# Nanobody design against a PTS EIIB domain protein

The target was a PTS EIIB type-1 domain-containing protein from Coriobacteriia.

Target sequence: MASIFERITEAFKSDDSEVVKEAVKAAATAGNILQAVGGKENVESVANCATRLRLTLKDTSKVDYAGCMAAGAIGIVKPEDEANGVHVVLGSDKVQNVTDAFKELL

Starting nanobody, numbered sequentially along the chain: QVQLQESGGGLVQAGGSLRLSCVASGRNSNTNTVVWFRQAPGKERKFVAAIIFDRILYAESVKGRFTISRDNAKNTVHLQMNSLKPEDTAVYYCHSYDTEFDKDYWGKGTQVTVSS

All structures and outcomes below were computed by comparing predicted interfaces, and none was measured.

## 1. Tyr97 to Ile

The binder's Tyr97, in CDR3, rested against target Lys25. With Ile there, predicted binding was unchanged. Ile reached both Val24 and Lys25 on the target helix, suggesting that an aliphatic side chain could stand in for the ring. The starting design remained the current lead.

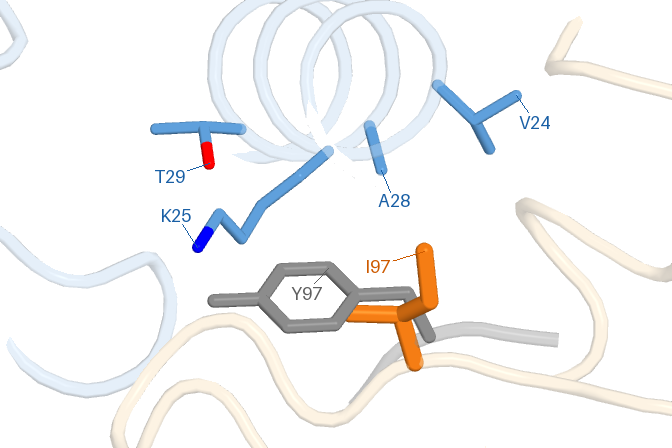
Tyr97 to Ile near Val24 and Lys25, with the old side chain gray, the new one orange and target residues blue. These views use one predicted model apiece and draw its polar contacts as dashes; a bond that most other predictions lack is treated as absent in the text.

## 2. Tyr97 to Trp

The same tyrosine beside target Lys25 became Trp. The modelled interface deteriorated, and the change was dropped. Trp spread across target Lys21, Val24 and Lys25, while binder Leu57 lost target Phe5. The larger ring may have disturbed packing elsewhere.

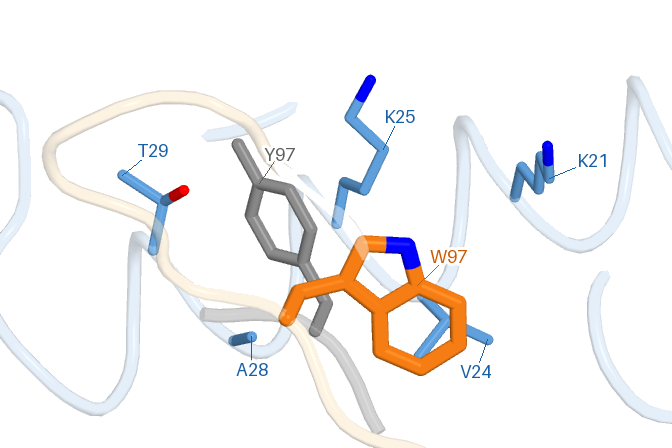
Tyr97 to Trp near target Lys21, Val24 and Lys25.

## 3. Ile52 to Thr and Thr99 to Tyr

Ile52 in CDR2 touched target Phe5. Thr99 in CDR3 lay against target Ala28, Thr29 and Ala71, hydrogen bonding to Asn32 and the Ala70 backbone. The pair was computed to be strongly unfavorable and was discarded. No reliable binding pose emerged, and this mutant could not show which change was responsible.

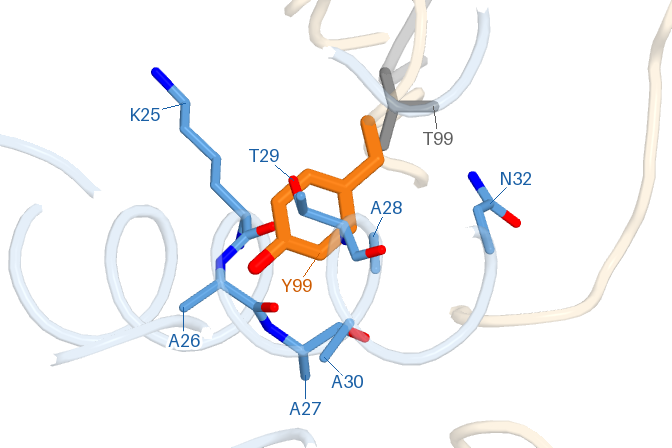
Thr99 to Tyr, laid onto the earlier pose, near target Ala28, Thr29 and Asn32.

## 4. Asp104 to Pro

Asp104 in CDR3 formed a salt bridge with target Lys25. Proline left predicted binding about level and was not adopted. It made no lasting target contact, so the bridge seemed dispensable in this pose.

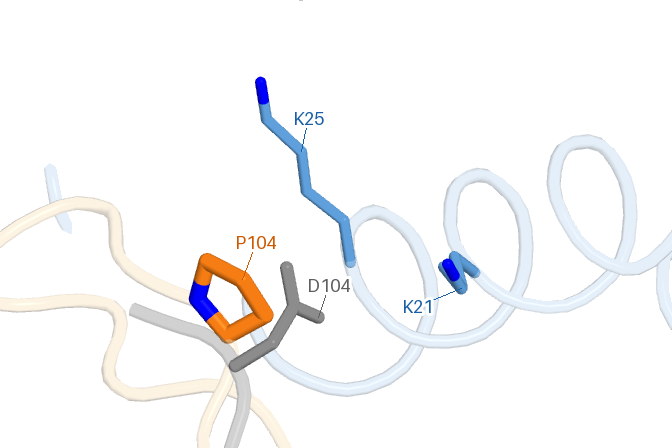
Asp104 to Pro near target Lys21 and Lys25.

## 5. Tyr97 to Leu

This mutant placed Leu where Tyr97 met target Lys25. The change was computed to be neutral, and Tyr stayed. Like Ile, Leu contacted Val24 and Lys25, so the site appeared to accept hydrophobic groups smaller than Trp.

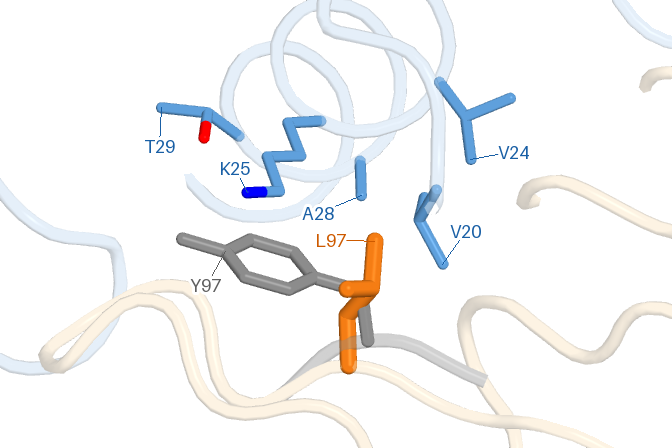
Tyr97 to Leu near target Val24 and Lys25.

## 6. Phe53 to Asn

Phe53 in CDR2 lay over target Ala28 and Gly31. With Asn, the modelled interface improved, and this mutant became the current lead. Asn hydrogen bonded to the backbone of target Ala27 and touched Leu105. Small residues leave the helix backbone accessible here, which probably suited a compact polar group.

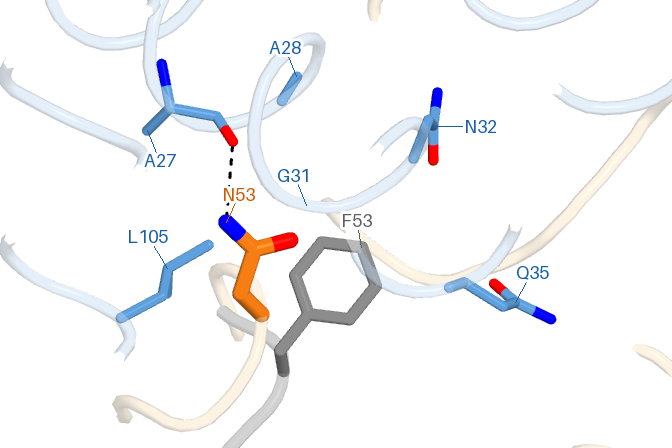
Phe53 to Asn near target Ala27, Ala28, Gly31 and Leu105.

## 7. Thr31 to Arg

Thr31 in CDR1 had no persistent contact with the target. Predicted binding was sharply reduced by Arg, which was rejected. Arg made no stable contact either, and the salt bridge from binder Asp102 to target Lys25 disappeared. Direct contacts did not explain a loss this large.

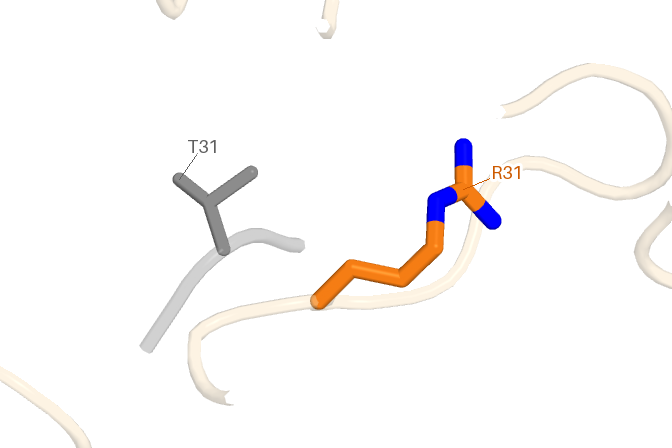
Thr31 to Arg, with no target residue close enough to draw.

## 8. His95 to Tyr and Glu100 to Arg

In CDR3, His95 had no regular target partner, and Glu100 touched target Ala70. Together the changes were computed to be favorable, and both entered the current lead. The pose shifted: Tyr95 met target Lys21, and Arg100 stayed against Ala70, forming a backbone-to-backbone hydrogen bond. Binder Val35 gained target Val24, while framework Phe37 and Phe47 gained Val20. This hydrophobic packing may have helped, but neither change could be credited alone.

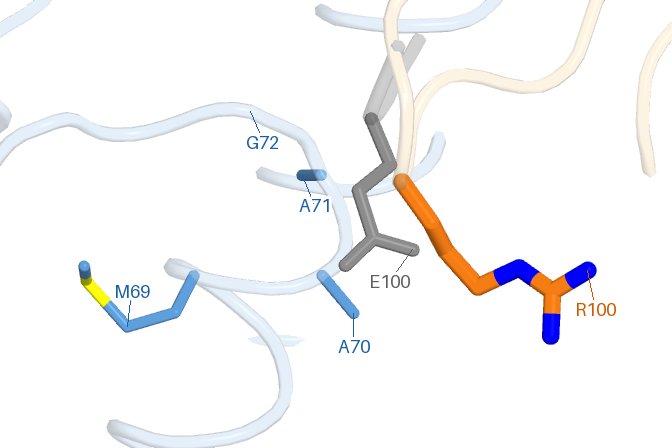
Glu100 to Arg near target Ala70, Ala71 and Gly72.

## 9. Leu57 to Ile

Leu57 in CDR2 sat against target Phe12. Swapping it for Ile made no appreciable difference to predicted binding, so Leu was retained. Ile kept the Phe12 contact, as might be expected of a similarly sized hydrophobic residue.

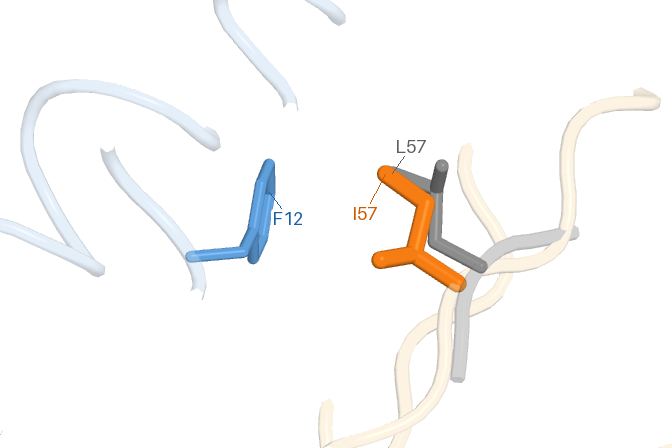
Leu57 to Ile beside target Phe12.

## 10. Asn53 to Tyr

In the current lead, Asn53 hydrogen bonded to target Asn32. Tyr was computed to be unfavorable and was not kept. It made hydrogen bonds with target Gly31 and Asn32, but neighboring binder Ile52 lost Val24 and Ala28. The ring's bulk probably cost more in packing than its polar contacts returned.

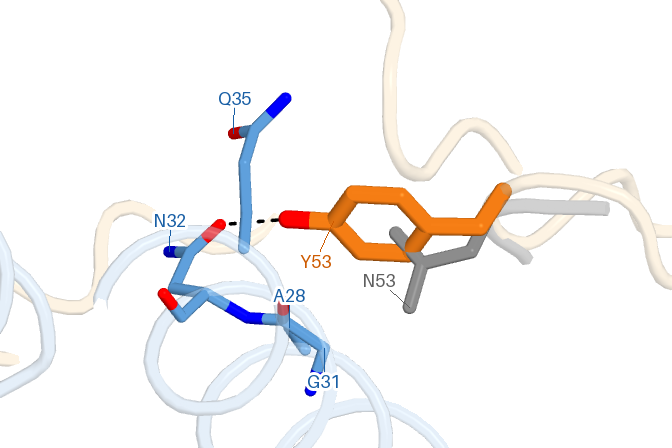
Asn53 to Tyr near target Gly31 and Asn32, with the old binder laid onto the new pose.

## 11. Thr99 to Met

Thr99 touched target Ala28 and Ala71 and hydrogen bonded to Asn32 and the Ala70 backbone. With Met, predicted binding was reduced, so Thr stayed. Met contacted Ala28, Asn32 and Ala71 but formed neither hydrogen bond, suggesting that the threonine hydroxyl mattered.

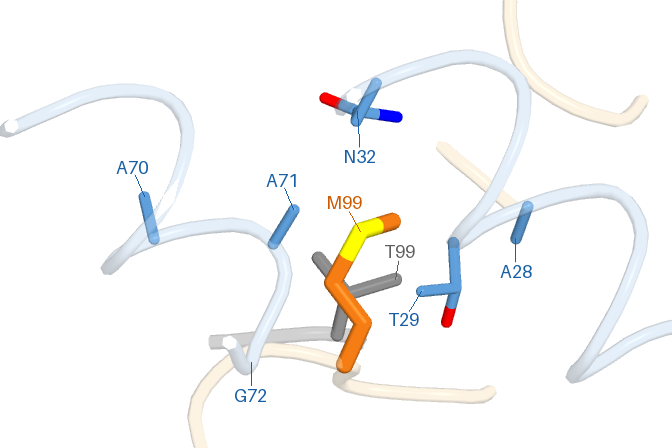
Thr99 to Met near target Ala28, Asn32, Ala70 and Ala71.

## 12. Arg55 to Asp

Arg55 in CDR2 leaned on target Leu105. The modelled interface improved with Asp, which was carried into the current lead. Asp only grazed Leu105 and no new contacts appeared, leaving the gain unexplained.

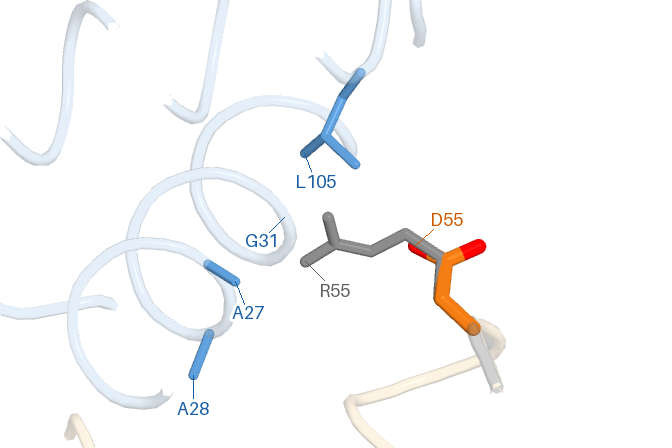
Arg55 to Asp near target Leu105.

## 13. Ile52 to Thr

Ile52 now sat among target Phe12, Val24, Ala27 and Ala28. With Thr as the sole change, the modelled interface deteriorated severely, and the mutant was set aside. Thr touched only Phe5, and binder Phe47 and Leu57 both lost target Phe12. A smaller, more polar residue apparently could not hold this hydrophobic cluster together.

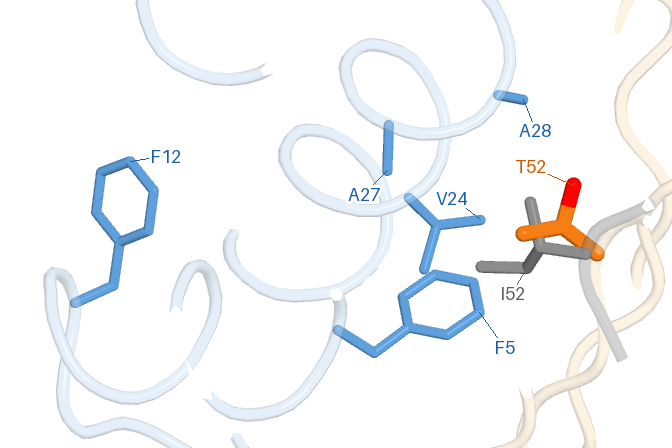
Ile52 to Thr near target Phe5, Phe12, Val24 and Ala28.

## 14. Asn53 to Phe and Arg100 to Glu

Asn53 hydrogen bonded to target Asn32, while Arg100 touched Ala70 and bonded to its backbone. Restoring both starting residues reduced predicted binding, and the current lead stood. Glu kept the Ala70 contacts. Phe covered target Ala28, Gly31, Asn32 and Gln35, while binder Ile52 lost Val24 and Ala28, as it had with Tyr53. This again suggested crowding by a ring, although the two changes were not separated.

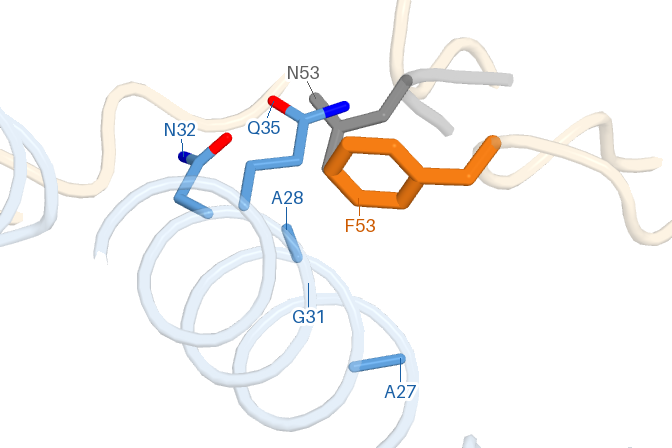
Asn53 to Phe near target Ala28, Gly31, Asn32 and Gln35.

## 15. Tyr95 to Glu

Tyr95 lay against target Lys21. Glu proved unfavorable in the computation and was dropped. It kept that contact and added a salt bridge, but binder Trp106 lost Lys21. Aromatic packing along the lysine's hydrocarbon stem may have been worth more than pairing its charge.

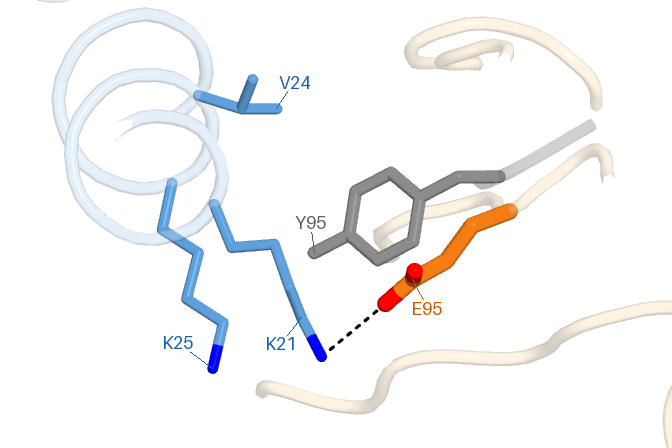
Tyr95 to Glu near target Lys21.

## 16. Ile52 to Asn

Asn replaced the Ile52 that contacted target Phe12, Val24, Ala27 and Ala28. Predicted binding fell steeply, and Ile was retained. Asn touched only Phe5 and Ala28, and binder Tyr97 lost Ala28. As with Thr, a polar group seemed poorly matched to this nonpolar patch.

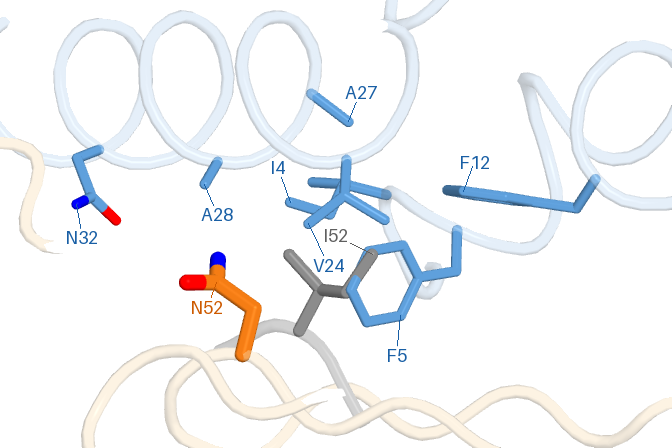
Ile52 to Asn near target Phe5, Phe12, Val24 and Ala28.

## The final design

Mutant 12 was the best overall, carrying Phe53 to Asn, Arg55 to Asp, His95 to Tyr and Glu100 to Arg. Its interface was modelled with confidence, and predicted binding was greatly improved over the start.

Final sequence: QVQLQESGGGLVQAGGSLRLSCVASGRNSNTNTVVWFRQAPGKERKFVAAIINDDILYAESVKGRFTISRDNAKNTVHLQMNSLKPEDTAVYYCYSYDTRFDKDYWGKGTQVTVSS

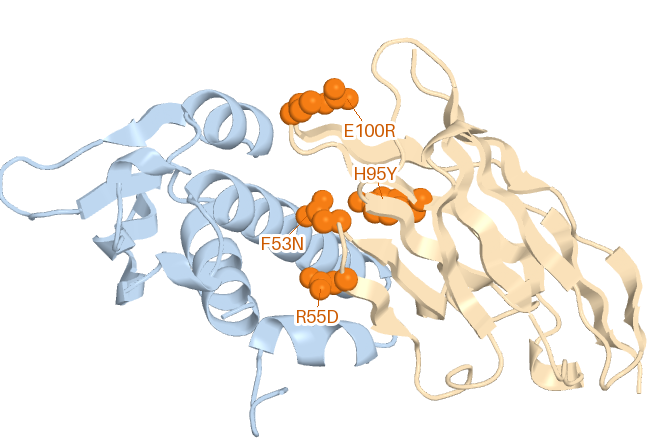
The final complex, with the target pale blue, the binder pale orange and the changed side chains as orange spheres.

## What the predictions favored

The predictions favored hydrophobic cover over target Phe12, Val20, Val24, Ala27 and Ala28. Binder Ile52 was central, supported by Val35, Phe37, Phe47 and Leu57, where Ile also served. Around target Asn32, they favored small hydrogen-bonding side chains: Asn53 and Thr99.

Along target Lys21 and Lys25, they favored Tyr95 over Glu and accepted Tyr, Ile or Leu at binder position 97. Asp55 was preferred to Arg for unclear reasons, and Arg100 was never tested alone. Binder Lys46, Asp102 and Asp104 paired with target Asp15, Lys94 and Lys25, respectively, though an added salt bridge did not ensure a predicted gain.

The binder changes to avoid, by these predictions, were above all polar residues at 52 and Arg at 31, followed by aromatic rings at 53, Trp at 97 and Met at 99.